Nanobody mutants against an ANTAR domain protein

The target is an ANTAR domain-containing protein from Actinomycetota.

Target sequence: MENREIELGTVEEASVAVARLLAVTHATYERRAQLEHALQSRIAIEQAKGVVAERYGLDLDDAFQLIRRAARTNRMKLHDLVGAIKPGEPSPPELVAVVSDGESV

Starting nanobody, numbered sequentially along the chain: EVQLLESGGGEVQPGGSLRLSCAASGFTYDNYTDSWYRQAPGKQREWVSHIKTDGTINYAESVKGRFTISRDNAKNTLYLQMSSLRAEDTAVYYCARIGTISGYFYFVWGQGTLVTVKP

Modelled complex:
């Protein structure tokens, strides 16, 4: 009966197929998590750009440059500063310092 | 280097008017935006109005209809005509120039001029 041999196959072949499926499933979950994190990071940046642009009367590109300067001047990761820029909340001190400082670069 | 000097601040009664000036010196090579900001005691500096190189003008909602920004390009001078002034308008007013010089971003303003609206 050819169907029985095909159905059962070798235990070794079935074990390899299961291991490959688990590896692909794991890699797929890891890639999904990485993509979701990248998307959420981009969303946070775009929200912060919008808040800063409206709050300070800037174009979106200038708002982003201001945020980047504030992060650089305060030696902090961009995402940490971006995460502190929220609608309805005062600007974080690192951004306030750059906006209030009269010195150009 | 751009240098900015504000003038025209003072005391005024509610409902009164005042005209601020901002003399700019120096050169920029790229597009720029001239802006007014203000900072009341205990508050963060906030944007009031801007005028861009192409003549585009925008106002913060709190001052629309009461404040008018203008610029005299021949004198390199920015103006803010303030009318219907309220106690809430009391602040130090700063002019600023924002833009790019040879691909380098800058944000420059002067020392400020005090406007006091006495209750």
């Amino acid at each position: 009966m050819e169907n029985r041999e095909i159905e059962l196959g070798t235990v070794e072949e079935a074990s390899v197929a299961v291991a490959r499926l688990l590896a692909v499933t794991h890699a797929t979950y890891e890639r999904r998590a990485q993509l979701e994190h990248a998307l959420q990071s981009r969303i946070a940046i775009e929200q912060a750009k919008g808040v800063v642009a409206e709050r300070y009367g800037l174009d979106l590109d200038d708002a982003f440059q201001l945020i980047r300067r504030a992060a650089r001047t305060n030696r902090m990761k961009l995402h940490d500063l971006v995460g502190a820029i929220k609608p309805g909340e005062p600007s974080p001190p690192e951004l306030v310092a750059v906006v209030s400082d009269g010195e150009s670069v | 280097e751009v240098q900015l000097l504000e003038s025209g601040g003072g005391e005024v009664q509610p409902g009164g008017s005042l005209r601020l000036s901002c003399a700019a010196s120096g050169f920029t090579y790229d597009n720029y935006t001239d802006s007014w900001y203000r900072q009341a005691p205990g508050k963060q500096r906030e944007w009031v109005s801007h005028i861009k190189t192409d003549g585009t003008i925008n106002y913060a909602e709190s001052v629309k209809g009461r404040f008018t920004i203008s610029r005299d390009n021949a004198k390199n001078t920015l103006y803010l005509q303030m009318s219907s002034l309220r106690a809430e308008d009391t602040a130090v007013y700063y002019c600023a120039r924002i833009g790019t010089i040879s691909g380098y971003f800058y944000f420059v303003w002067g020392q400020g001029t005090l406007v006091t609206v006495k209750p």

All structures and binding effects here are computed rather than measured, so they may be mistaken.

1. What happens with leucine in place of the binder's Ile98 and isoleucine in place of Phe107? Both lie in the CDR3 loop, resting on target Leu58 and Leu66, respectively. Result: The modelled interface improves, and both changes carry forward. Leu98 still meets target Leu58, while Ile107 only grazes the target. Binder Thr100, Tyr104 and Phe105 gain packing, although Lys52 loses its salt bridge to target Asp59. The loop may settle better, but neither change can be credited alone.

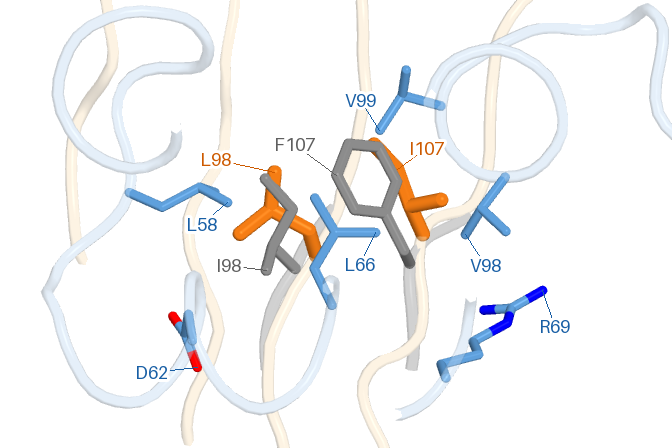
Leu98 and Ile107 near target Leu58, Leu66 and Arg69, with old side chains gray, new ones orange and target residues blue. Only one of the repeated predictions is pictured each time, with dashes for its possible hydrogen bonds; a bond that most other predictions lack is treated as absent in the text.

2. How does the binder fare with aspartate in place of Tyr29 and isoleucine in place of Tyr104? Tyr29, in CDR1, has no stable contact; Tyr104, in CDR3, lies against target Arg69. Result: This mutant scores below the best design so far. Neither new residue holds the target, and binder Thr100 loses its hydrogen bond to target Asp62. Removing an aromatic face from the arginine is a plausible cost, though Asp29 may contribute.

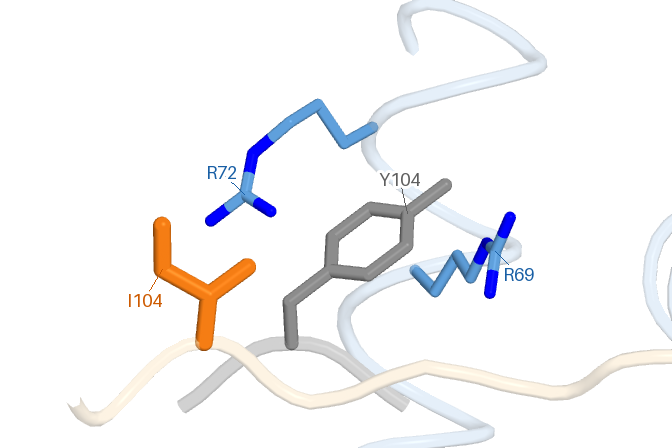
Isoleucine in place of Tyr104, near target Arg69 and Arg72.

3. What about methionine in place of Gly99, a CDR3 residue that only brushes target Asp62? Result: Computed binding goes up, and the change is kept. Met99 packs against the target's last residue, Val105, which also gains a backbone hydrogen bond with binder Val2. The Lys52 salt bridge returns, and the backbone of binder Gly103 bonds to target Gln65. The added nonpolar side chain probably helps hold the target's tail.

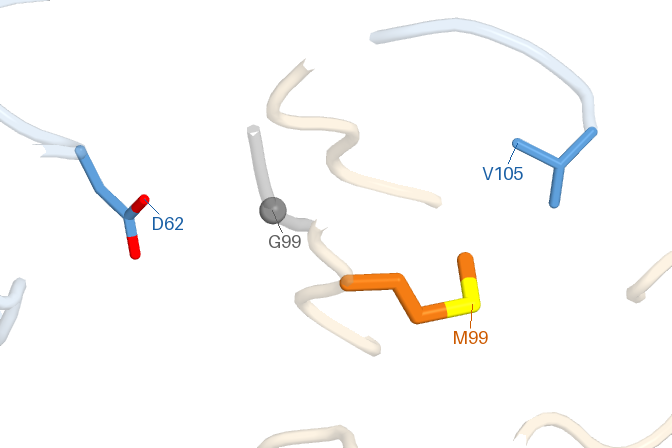
Methionine in place of Gly99, near target Asp62 and Val105.

4. What follows from glycine in place of Met99 and aspartate in place of Ile101? Both CDR3 side chains touch target Val105. Result: The modelled interface deteriorates sharply. Neither replacement keeps a lasting contact, and the loop loses hydrogen bonds to target Gln65 and Arg69. Stripping nonpolar surface from around the valine is the likely cause, with the aspartate's share unknown.

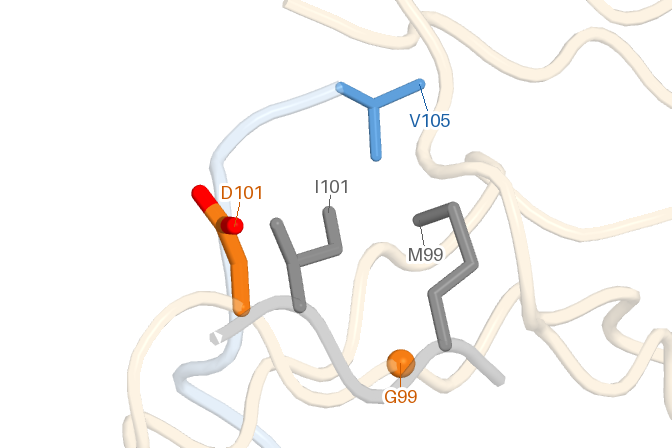
Glycine in place of Met99 and aspartate in place of Ile101, near target Val105.

5. What does leucine in place of Gly103 do? This CDR3 glycine bonds through its backbone to target Gln65. Result: The mutant is predicted to bind much worse than the best design so far. That bond survives, but binder Val2 and Met99 lose contacts with target Val105, and Tyr104 loses its hydrogen bond to target Arg69. A bulky, greasy side chain here may shift the surrounding loop.

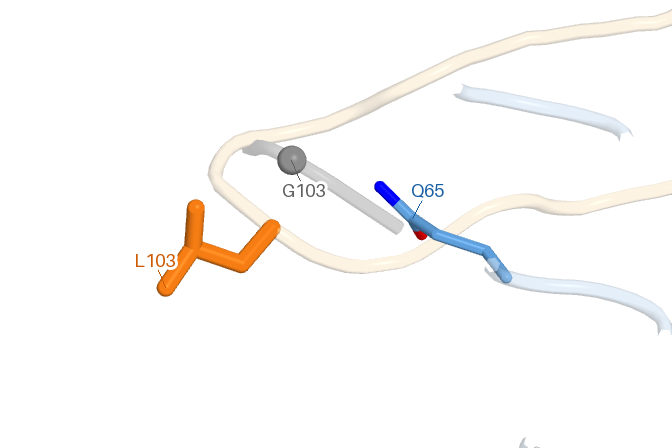
Leucine in place of Gly103, near target Gln65.

6. How do tryptophan in place of Tyr104 and leucine in place of Tyr106 affect CDR3? Tyr104 packs and hydrogen-bonds with target Arg69 and Glu103, while Tyr106 lies against target Glu103 and Val105. Result: Computed binding goes down steeply. Trp104 finds no steady partner, and Leu106 retains only target Val105. Tyrosine's ring and hydroxyl may suit this charged patch, though the two changes cannot be separated.

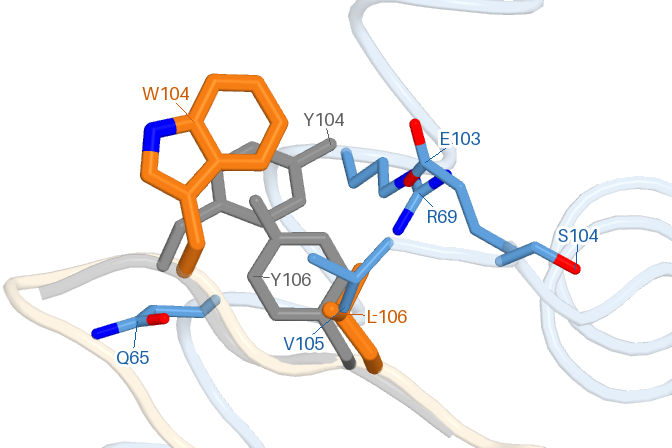
The new Trp104 and Leu106, near target Arg69, Glu103 and Val105.

7. What if tyrosine stands in place of Phe105? This CDR3 ring sits among target Leu58, Asp62, Gln65 and Leu66, and its backbone bonds to Gln65 and Arg69. Result: The mutant scores far below the best design so far, with no reliable bound arrangement. Only a hydroxyl is added, which suggests a snug site with no room or partner for a polar tip.

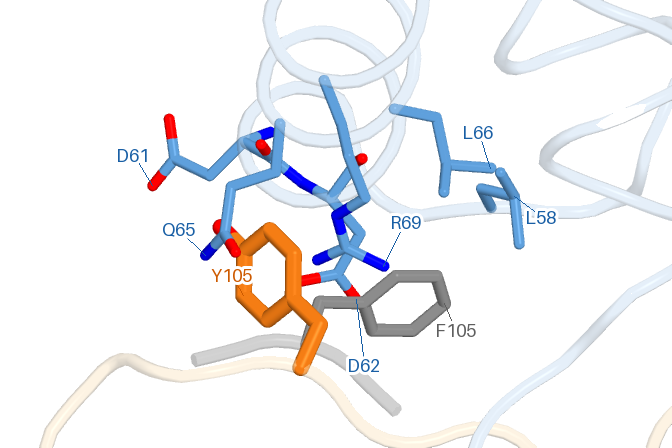
Tyrosine in place of Phe105, laid onto the earlier pose near target Leu58, Asp62 and Leu66.

8. What comes of leucine in place of the binder's Tyr104 and arginine in place of Phe105? The tyrosine bonds to target Arg69 and Glu103; the phenylalanine contacts target Leu58 and Leu66. Result: Predicted binding is much worse, and the nanobody cannot be placed with confidence. A charge beside those leucines is probably costly, as may be the loss of the tyrosine's bonds.

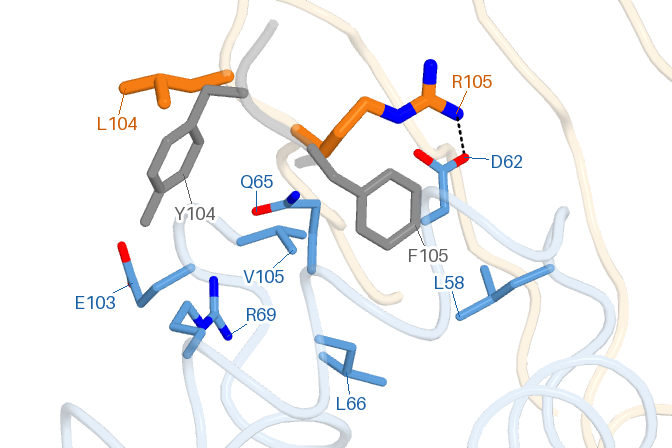
The new Leu104 and Arg105, with target Leu58, Leu66, Arg69 and Glu103.

9. How does arginine do in place of the binder's Tyr106, which rests on target Glu103 and Val105? Result: Computed binding goes down. Arg106 touches the glutamate without forming a salt bridge, and it leaves target Val105, as does binder Met99. The tail seems to benefit more from a ring to lie against than from an opposite charge.

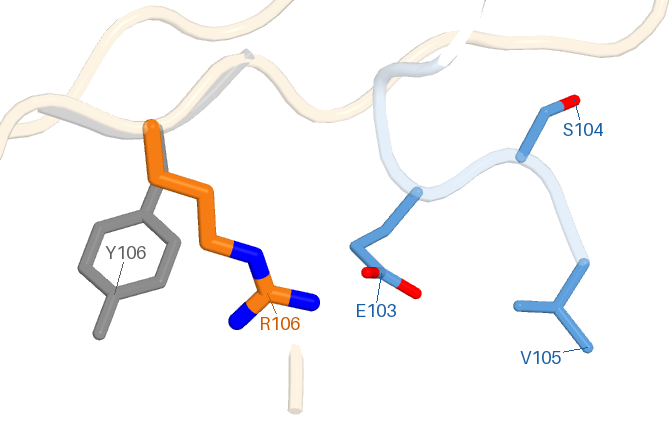
Arginine in place of Tyr106, near target Glu103, Ser104 and Val105.

10. What is the effect of lysine in place of Leu98 and isoleucine in place of Val108? In CDR3, Leu98 meets target Leu58, and Val108 skims target Glu103 and Val105. Result: The modelled interface deteriorates greatly. Lys98 keeps the leucine contact and forms a salt bridge with target Asp62, but binder Thr100 loses its bond to that aspartate. Ile108 has no stable contact, and the hold on the tail loosens. The lysine may displace an existing partner, although Ile108 could also matter.

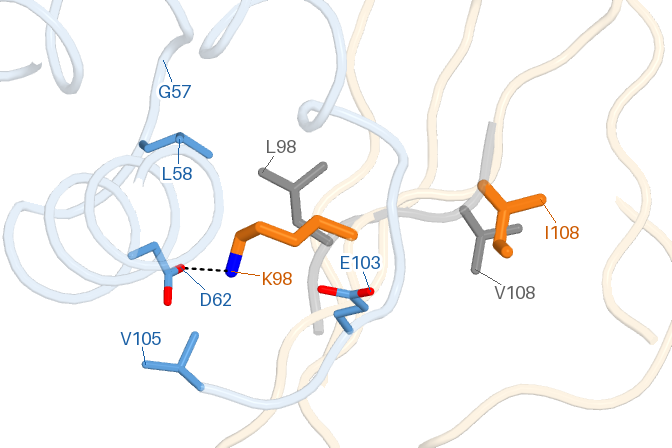
The new Lys98 and Ile108, near target Leu58, Asp62, Glu103 and Val105.

11. What happens with serine in place of the binder's Gly103 and arginine in place of Tyr106? The glycine's backbone bonds to target Gln65, and the tyrosine touches target Glu103 and Val105. Result: This mutant scores far below the best design so far. Ser103 loses the bond, and Arg106 merely grazes the tail. The drop exceeds that for Arg106 alone, suggesting that serine adds a cost in this pairing.

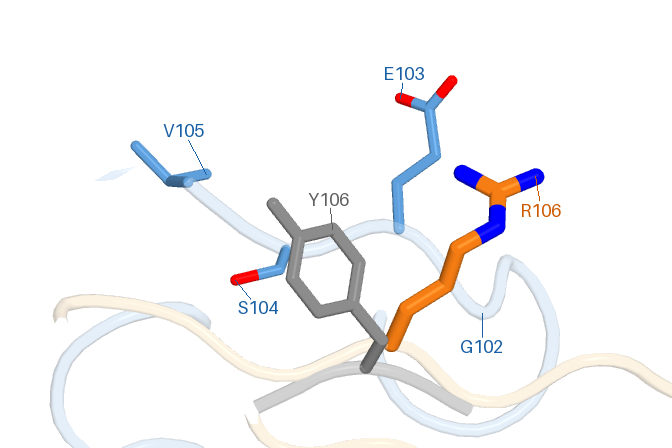
Arginine in place of Tyr106, near target Gly102 through Val105.

12. What about tryptophan in place of the binder's Tyr104 and lysine in place of Phe105? The first engages target Arg69 and Glu103, the second the patch around target Leu58 and Leu66. Result: Computed binding goes far down, and no dependable complex emerges. Lysine probably suits the leucine patch as poorly as arginine, though the tryptophan may share responsibility.

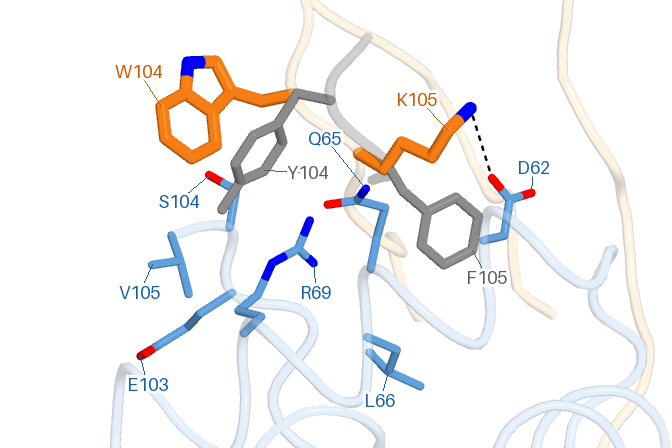
The new Trp104 and Lys105, with target Gln65, Leu66, Arg69 and Glu103.

13. How does tyrosine fare in place of the binder's Leu98, which leans on target Leu58? Result: The mutant is predicted to bind worse. Tyr98 keeps that packing and adds a hydrogen bond to the backbone of target Gly57. However, binder Gly103 and Phe105 lose their bonds to target Gln65, and Tyr104 its bond to target Arg69. The larger ring may nudge the loop out of position.

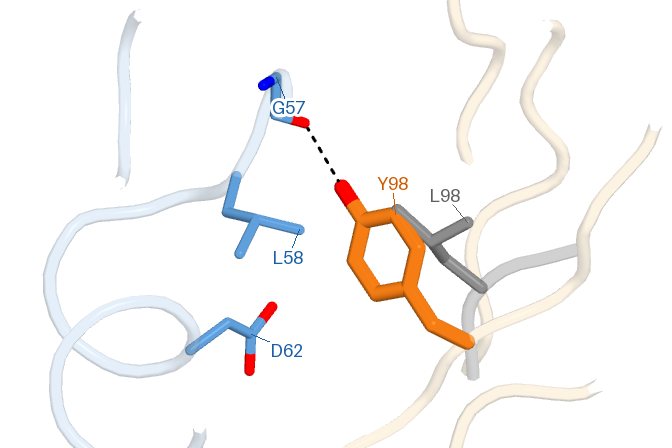
Tyrosine in place of Leu98, near target Gly57, Leu58 and Asp62.

14. What do valine in place of the binder's Phe105 and phenylalanine in place of Tyr106 do? Phe105 reaches target Leu58, Asp62, Gln65 and Leu66, while Tyr106 covers target Glu103 and Val105. Result: The modelled interface deteriorates badly. The new valine touches target Asp62 and Gln65 but neither leucine, and Phe106 hardly meets the tail. Valine is probably too short, and the missing hydroxyl next door may also count.

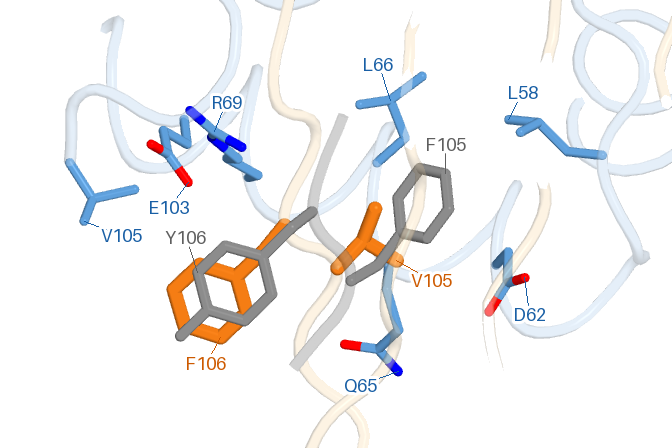
The binder's new Val105 and Phe106, near target Leu58, Gln65, Leu66 and Glu103.

15. What if the binder has leucine in place of Gly103 and tryptophan in place of Phe105? Both backbones bond to target Gln65, and the ring rests on target Leu58 and Leu66. Result: Much worse binding is predicted, with no trustworthy placement on the target. Leu103 is already costly alone, so crowding by the tryptophan remains only a possibility.

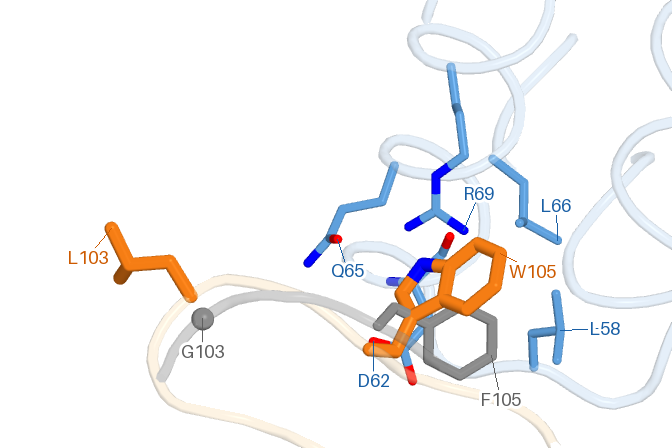
The new Leu103 and Trp105, laid onto the earlier pose near target Leu58, Gln65 and Leu66.

16. What follows from leucine in place of the binder's Met99 and aspartate in place of Gly103? Met99 packs against target Val105, and the glycine's backbone bonds to target Gln65. Result: The mutant scores above the best design so far, and both changes are kept. Asp103 preserves the backbone bond, Leu99 only brushes the valine, and binder Glu1 gains a hydrogen bond to target Ser104. These contacts do not clearly explain the gain or assign it to either change, but binder position 103 evidently need not be glycine.

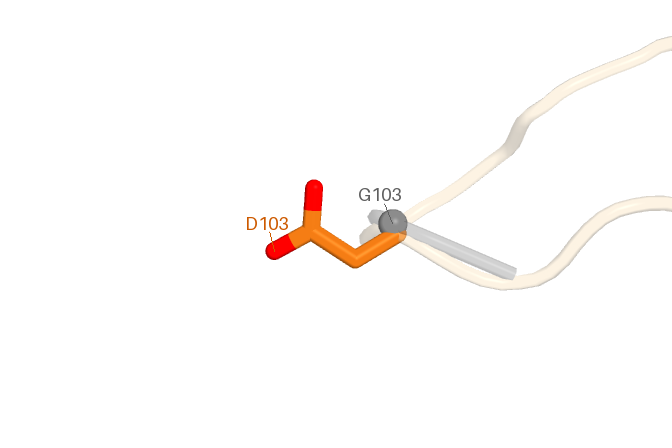
Aspartate in place of Gly103, with no target residue near enough to draw.

17. How does the binder respond to tryptophan in place of Tyr104 and phenylalanine in place of Ile107? Tyr104 bonds to target Arg69 and Glu103, and Ile107 pairs backbone to backbone with that glutamate. Result: Computed binding goes down sharply. Phe107 packs against target Leu58, Leu66 and Val99, but Trp104 makes only glancing contact. Losing the tyrosine's bonds may outweigh the added packing, though neither change is isolated.

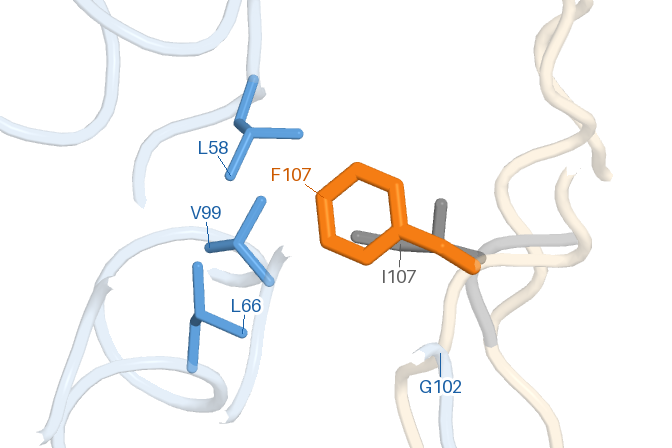
Phenylalanine in place of Ile107, near target Leu58, Leu66 and Val99.

18. With Leu99 and Asp103 in the binder, what does tyrosine in place of Phe105 do? The ring still sits among target Leu58, Asp62, Gln65 and Leu66. Result: The mutant scores far below the best design so far and yields no convincing bound structure. As in mutant 7, the site appears not to accommodate the hydroxyl.

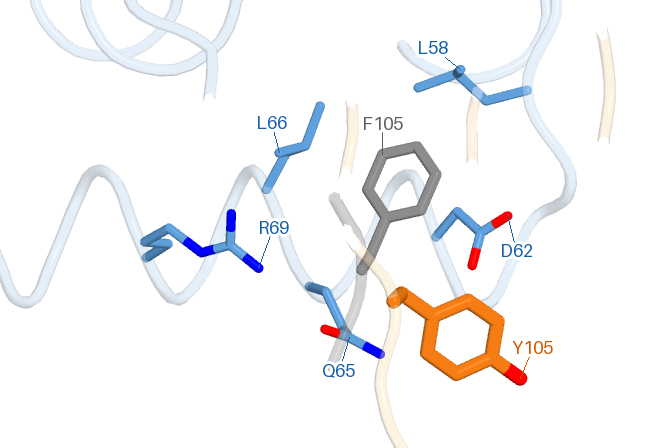
Tyrosine in place of Phe105, laid onto the earlier pose near target Leu58, Gln65 and Leu66.

The best design overall is mutant 16, which carries Leu98, Leu99, Asp103 and Ile107 and is predicted to bind far better than the start.

Its sequence: EVQLLESGGGEVQPGGSLRLSCAASGFTYDNYTDSWYRQAPGKQREWVSHIKTDGTINYAESVKGRFTISRDNAKNTLYLQMSSLRAEDTAVYYCARLLTISDYFYIVWGQGTLVTVKP

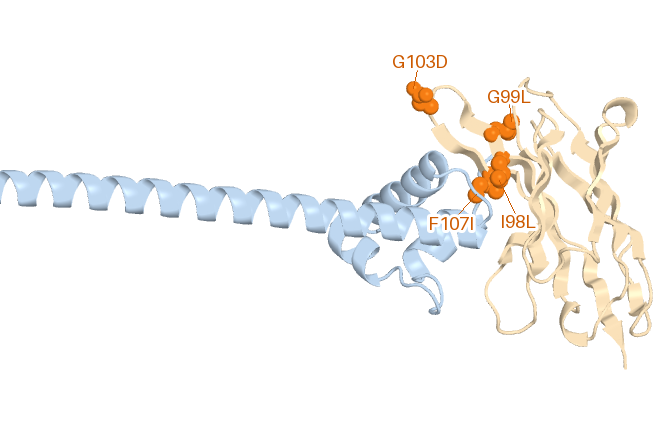
The final complex, with the target pale blue, the binder pale orange and side chains that differ from the start as orange spheres.

The predictions favor a binder with phenylalanine at 105, against target Leu58 and Leu66, flanked by tyrosines: Tyr104 for target Arg69 and Glu103, and Tyr106 for the target's tail. They also favor aliphatic side chains at binder positions 98 and 107, and either Met99 with Gly103 or, better, Leu99 with Asp103. Around this core, binder Thr100 bonds to target Asp62, Lys52 pairs with target Asp59, framework Tyr37 and Trp47 cover target Tyr56, and Glu1 and Val2 help hold the tail.

The predictions disfavor tyrosine at binder position 105, and every paired change there fares poorly too. Also best avoided are leucine at 103, arginine at 106, tyrosine at 98 and, on the evidence of paired changes only, replacing Tyr104. A new salt bridge or hydrogen bond does not appear to pay when the loop gives up its existing contacts in exchange.